User: What surface does this minibinder cover on its target, an ABM domain-containing protein?

Target: MIAVIFEVQVAEGKTSEYLDIASELKPLLSDIDGFISIERFQSLTNDSKVLSLSFWRDEEAIQEWRNLESHRFAQLKGRSGVFESYRLRVGGVIRDYGMDIRSEAPKDSIDAHG

Starting binder: DEEEEEERRERLIELFRELRELFREFLENGDAEEFLRLFREAIRDYGYSESMFSIIFIVFFELQLLQ

Backbone model:
């Protein structure tokens, strides 16, 4: 499972509008083979900073995005004048467990001697 | 009203499909200024003011990064 972490600074006073529009467009992602989930968060210390967290089955499911780091996309970023900053991180999920989902929880000390 | 919300969502999705077609053309021809001009025209025709350009563009950019 792959986690994609997109951090972006949006225009001052526009964070709620960004989040609303992004939420309405979730159907554009849900049909992608290997898409699992997405949720967006506003920073508590910076009202104009948004974190978008998505999960994907594997790297093949997100392979298209790697091609968008092309020369073409760099031209748009510079010419649009829109971006103050963004950062994208792609990582493998080492373990996935929770209160009710324990299948990937770390082996605890009870079984350490087995 | 659920029907009004669904109609609004459908129009927004159609706008973003149009923006994606404009982006595909840009990927082929490399004309960033023409793309940005058409992008602004498309969002204006759907009823967004110029003040909305930046956040719509950022949402669009994010969606392309995830696809």
């Amino acid at each position: 499972m792959i986690a994609v972490i997109f951090e972006v600074q949006v225009a001052e006073g526009k964070t709620s509008e960004y989040l609303d529009i992004a939420s309405e467009l979730k159907p554009l992602l849900s049909d992608i083979d290997g898409f699992i989930s997405i949720e967006r968060f506003q920073s508590l210390t910076n009202d104009s900073k948004v974190l978008s967290l998505s999960f994907w089955r594997d790297e093949e499911a997100i392979q298209e995005w790697r091609n968008l780091e092309s020369h073409r996309f760099a031209q748009l970023k510079g010419r649009s004048g829109v971006f103050e900053s963004y950062r994208l991180r792609v990582g493998g999920v080492i373990r996935d467990y929770g209160m009710d989902i324990r299948s990937e929880a770390p082996k605890d000390s009870i079984d350490a001697h087995g | 009203d659920e029907e009004e919300e669904e109609e609004r969502r459908e129009r927004l999705i159609e706008l973003f499909r149009e923006l994606r077609e404009l982006f595909r053309e840009f990927l082929e021809n490399g004309d960033a200024e023409e793309f940005l001009r058409l992008f602004r025209e498309a969002i204006r025709d759907y009823g967004y003011s110029e003040s909305m350009f930046s956040i719509i563009f950022i949402v669009f950019f994010e969606l392309q990064l995830l696809q």

Reply: A largely hydrophobic one, formed by target helices around L25 and F73 and strands bearing F6, R40 and S52. The binder's third helix reaches the strands, while its first and second lie against the helices. All structures and binding outcomes here are computed, not measured.

User: Is the binder variant F16W with F23Y expected to enhance or reduce affinity?

Reply: Expected to reduce it greatly. In helix 1, F16 rests on target I21 and L25, and F23 on target F73 and L76. The variant has no reliable predicted placement; added bulk or polarity may be responsible.

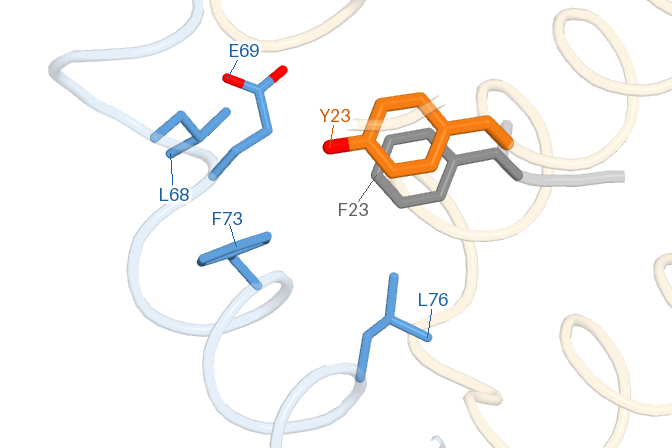
F23Y near target F73 and L76, with the old side chain gray, the new one orange and target residues blue. Only one of the repeated predictions is pictured each time, with dashes for its possible hydrogen bonds; the text follows the consensus of the predictions, so the two can differ.

User: Is the predicted effect of F26Y with Q64M on affinity positive, negative, or null?

Reply: Positive, and this becomes the baseline, the best design so far. Y26 in helix 1 keeps its packing against target R72 and L76, adding hydrogen bonds to Q75 and the R72 backbone. M64 in helix 3 meets target F73 as glutamine does, plausibly as a better nonpolar partner.

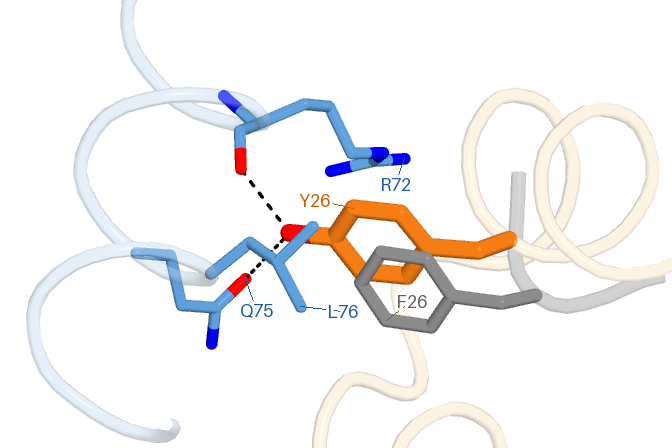
F26Y beside target R72, Q75 and L76.

User: True or false: Y26R, G30D, I58V and L65M together would cost some binding.

Reply: True, predicted binding falls. R26 loses the tyrosine's packing and hydrogen bonds, a plausible cause, and loop residue D30 finds no stable partner. V58 gives up target V8 and V10, while M65 trades target F6 for Y86.

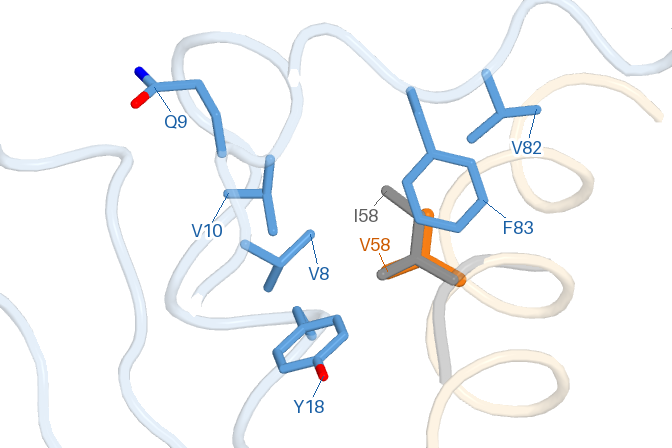
I58V among target V8, V10, Y18 and F83.

User: Should F23V with L36D enhance or reduce affinity?

Reply: A large reduction is expected, with no dependable binding arrangement. Both original side chains cover target L76, so shrinking one and charging the other probably disrupts a shared hydrophobic patch.

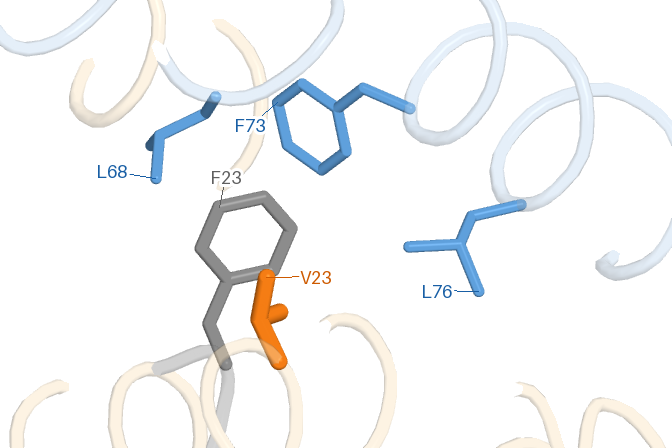
F23V near target L68, F73 and L76.

User: For F16R with L66K, is the effect positive, negative, or null?

Reply: Strongly negative in the prediction, which finds no convincing complex. Baseline F16 contacts target L25 and L28, and L66 contacts target V4, L29 and W56. Burying charges against these nonpolar residues is probably costly.

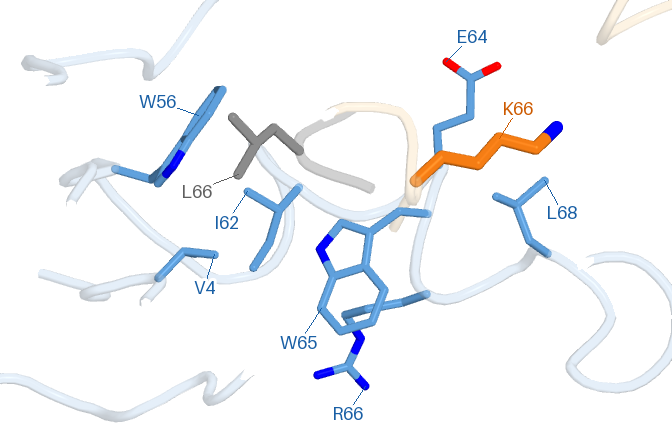
L66K, overlaid on the earlier design's pose, near target V4 and W56.

User: True or false: I55T with L63N would weaken binding.

Reply: False; predicted binding is about the same, and the baseline stays. T55 trades packing against target K14 for I21 and hydrogen-bonds to E17. That may offset N63 losing the leucine's close fit with target L25 and L29.

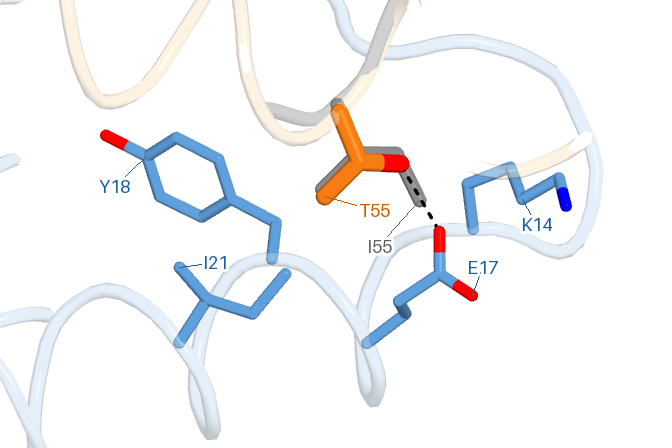
I55T beside target K14, E17, Y18 and I21.

User: Is F23Q with E28N expected to be enhancing or reducing?

Reply: Expected to be reducing. Q23 loses the ring's contacts with target F73 and L76, and binder Y26 loses its bond to target Q75. Position 28 only grazes target R72 either way, so F23Q is the likelier cause.

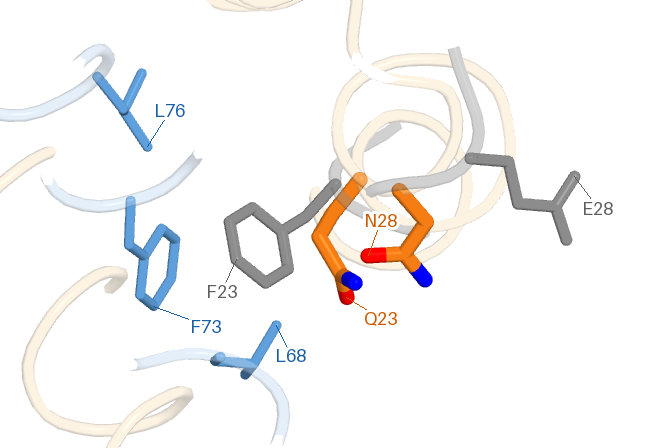
F23Q and E28N with target L68, F73 and L76.

User: Is F53L with E62I positive, negative, or null for affinity?

Reply: Predicted to be very negative, leaving the binder's placement uncertain. F53 lies against target V82, while E62 forms a salt bridge with target R40 and hydrogen bonds with Y18 and S52. Isoleucine cannot make those polar links, which may explain the loss.

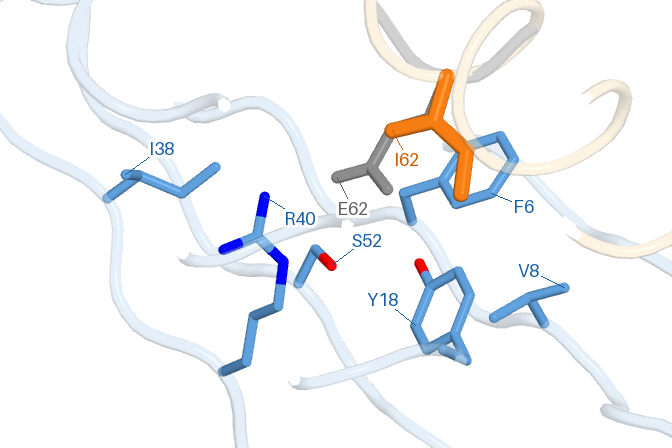
E62I near target Y18, R40 and S52.

User: True or false: F16L with Y26S would sacrifice binding.

Reply: True, the predicted loss is large, and no trustworthy pose emerges. Both substitutions remove rings from helix 1, probably thinning its coverage of target L25 and L28 at one site and R72 and L76 at the other.

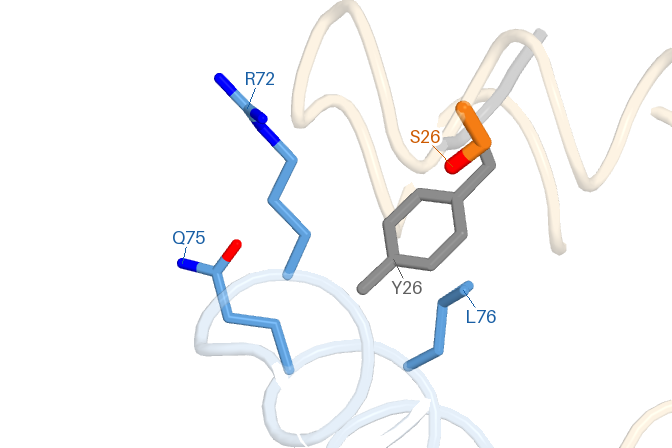
Y26S beside target R72, Q75 and L76.

User: Would I55V with L63M enhance or reduce affinity?

Reply: It is expected to enhance it, and both carry forward. V55 keeps target K14 and Y18 but leaves E17, while M63 shifts from target L25 to L28, retaining L29. Binder F16 also gains target I21, and binder R17 gains L28. These small rearrangements do not clearly explain the improvement.

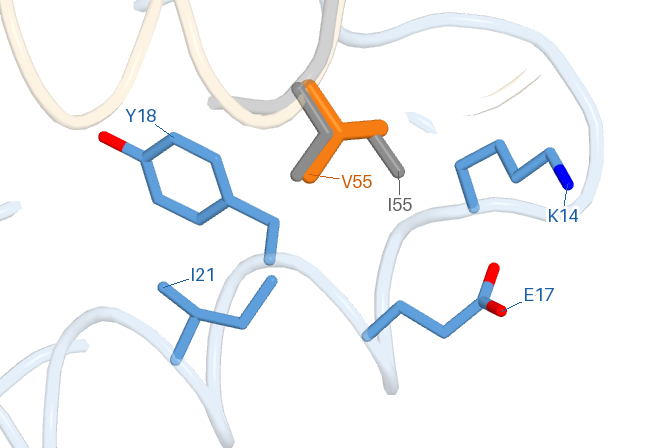
I55V near target K14, E17 and Y18.

User: Is the combined effect of M52E, F61I, M63L and L65S positive, negative, or null?

Reply: Negative, as modelled. E52 approaches target E17, where like charges probably repel. I61 loses target Y86, and S65 gives up most of the packing against target F6, F73 and L88. L63 returns to its earlier partners.

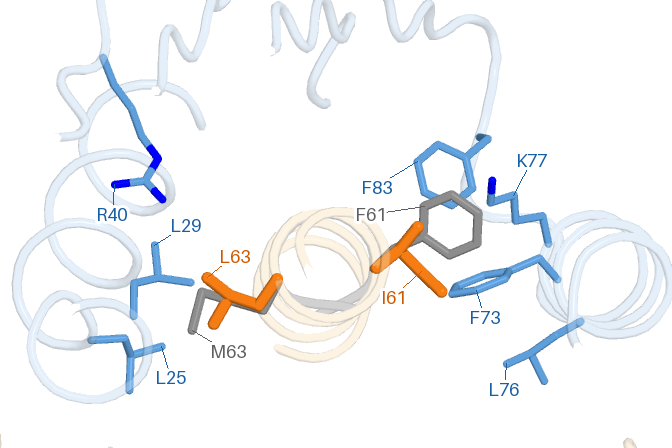
F61I and M63L with target L25, L29, F73 and F83.

User: True or false: F23W, L27V, N29S and I58A would cost binding.

Reply: False; predicted binding improves, making this the baseline. W23 keeps target W65 and F73 and exchanges L76 for E69 and R72, so its broader ring may help. V27 retains a backbone hydrogen bond to target R72, which position 29 still only skims. A58 loses target V8 but keeps Y18 and F83. No substitution can be credited alone.

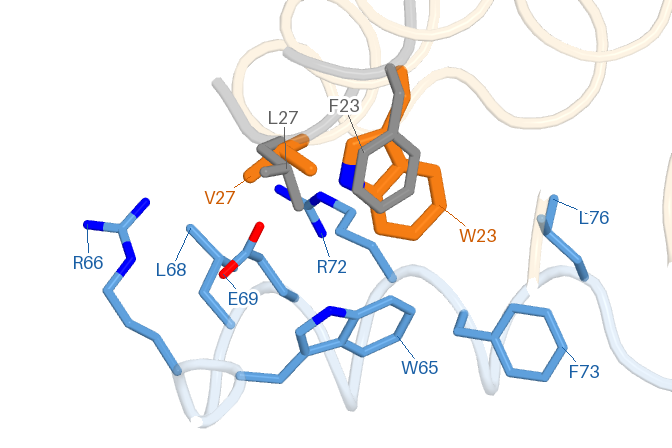
F23W and L27V among target W65, E69, R72 and F73.

User: Is G30Y with V55E expected to raise or lower affinity?

Reply: Expected to lower it sharply. Y30 gains packing against target H71 and R72, but E55 loses target Y18 and brings negative charge close to E17. Repulsion may outweigh the added contact.

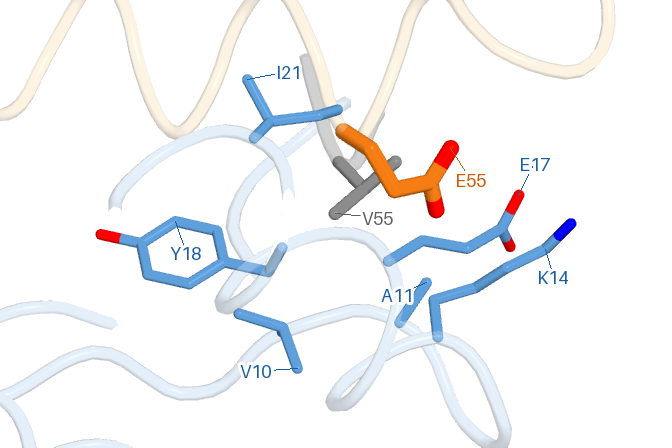
V55E beside target K14, E17 and Y18.

User: Positive, negative, or null for E33W with V59Y?

Reply: Strongly negative for predicted affinity. E33 in helix 2 brushes target R79, and W33 has no consistent partner. Y59 keeps target Y18, I21 and A22 and adds L25, but binder R9 loses its salt bridge to target E24. The larger ring may displace helix 1.

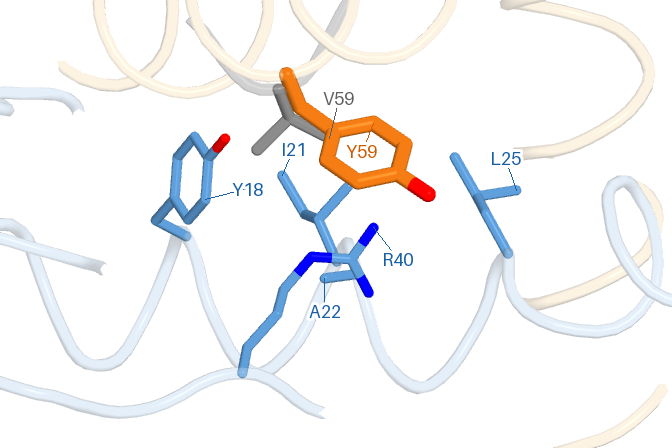
V59Y among target Y18, I21, A22 and L25.

User: True or false: E33W with E62T would weaken binding.

Reply: True, a large loss is predicted. W33 now leans on target R79. T62 still hydrogen-bonds to target Y18 but loses the links to target R40 and S52, probably because it is short and uncharged. E33W may also contribute.

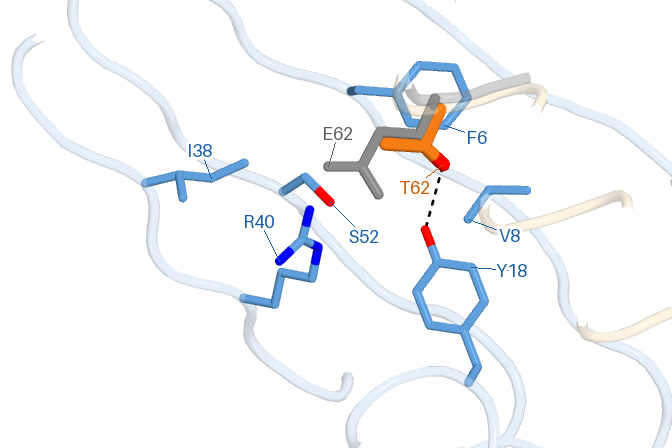
E62T near target Y18, R40 and S52.

User: Should V55M, F57Y, E62Q and L66A together enhance or reduce affinity?

Reply: They are expected to reduce it greatly. M55 widens its contacts, and Y57 leaves target F73, V82 and F83 for R79, S80 and a hydrogen bond to the L76 backbone. A66 gives up packing against target L29 and W56. Q62 hydrogen-bonds to target R40 but loses the salt bridge and the Y18 and S52 bonds, again suggesting that the carboxylate matters.

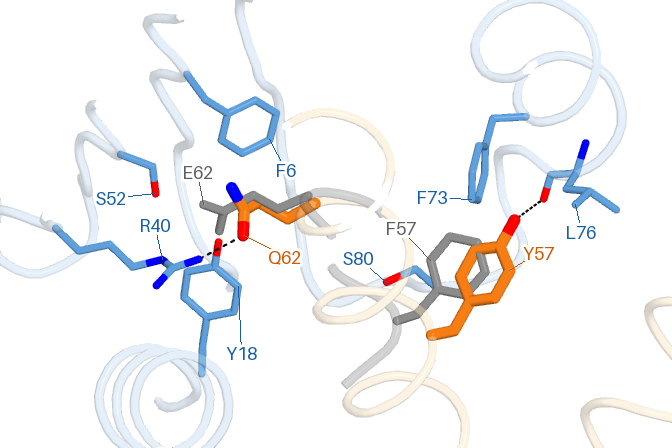
E62Q and F57Y with target Y18, R40, S52 and L76.

User: Is the effect of L12F, L36K, E62I and Q67I positive, negative, or null?

Reply: Heavily negative by prediction, with no well-defined complex. Baseline L12 contacts target E24 and L25, L36 contacts target L76 and R79, and Q67 hardly engages. Removing the E62 polar network and charging position 36 are both plausible causes.

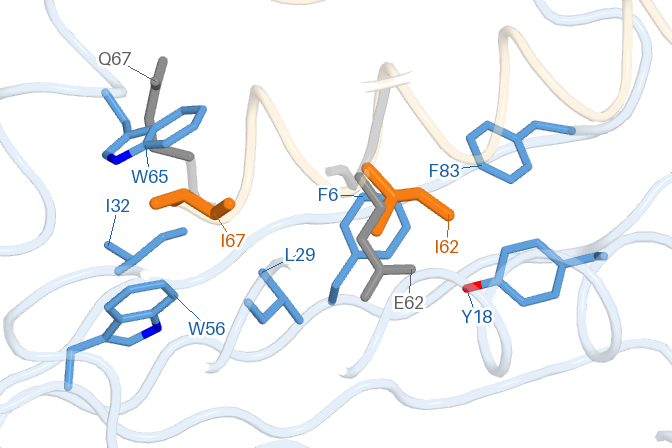
E62I and Q67I with target F6, Y18, L29 and I32.

User: Which design comes out best?

Reply: The one carrying F23W, F26Y, L27V, N29S, I55V, I58A, L63M and Q64M. Its modelled interface is confident, and its predicted binding is far better than the starting binder's.

Final binder: DEEEEEERRERLIELFRELRELWREYVESGDAEEFLRLFREAIRDYGYSESMFSVIFAVFFEMMLLQ

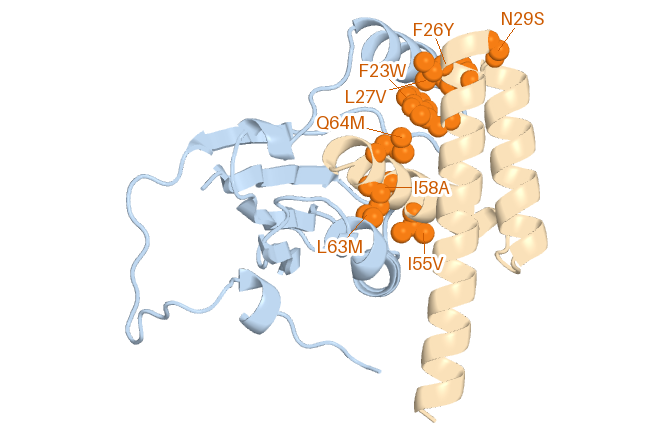
The final complex, with the target pale blue, the binder pale orange and side chains changed from the start as orange spheres.

User: What does this target want from a binder?

Reply: The predictions favor aromatic side chains along helix 1: F16 against target I21 and L25, W23 against target W65 and F73, and Y26 hydrogen-bonding to the target R72 backbone. In helix 2, they favor nonpolar L36 over target L76.

In helix 3, they favor E62 linking target R40, Y18 and S52, surrounded by hydrophobic F57, F61, M63, M64, L65 and L66. Compact residues at binder positions 55, 58 and 59 suit the area around target Y18.

They disfavor replacing E62, removing the helix 1 rings, charging positions 16, 36 or 66, and placing acids near target E17. Extra bulk at 16 or 59 also looks risky. Because every variant combines substitutions, each of these preferences remains an inference.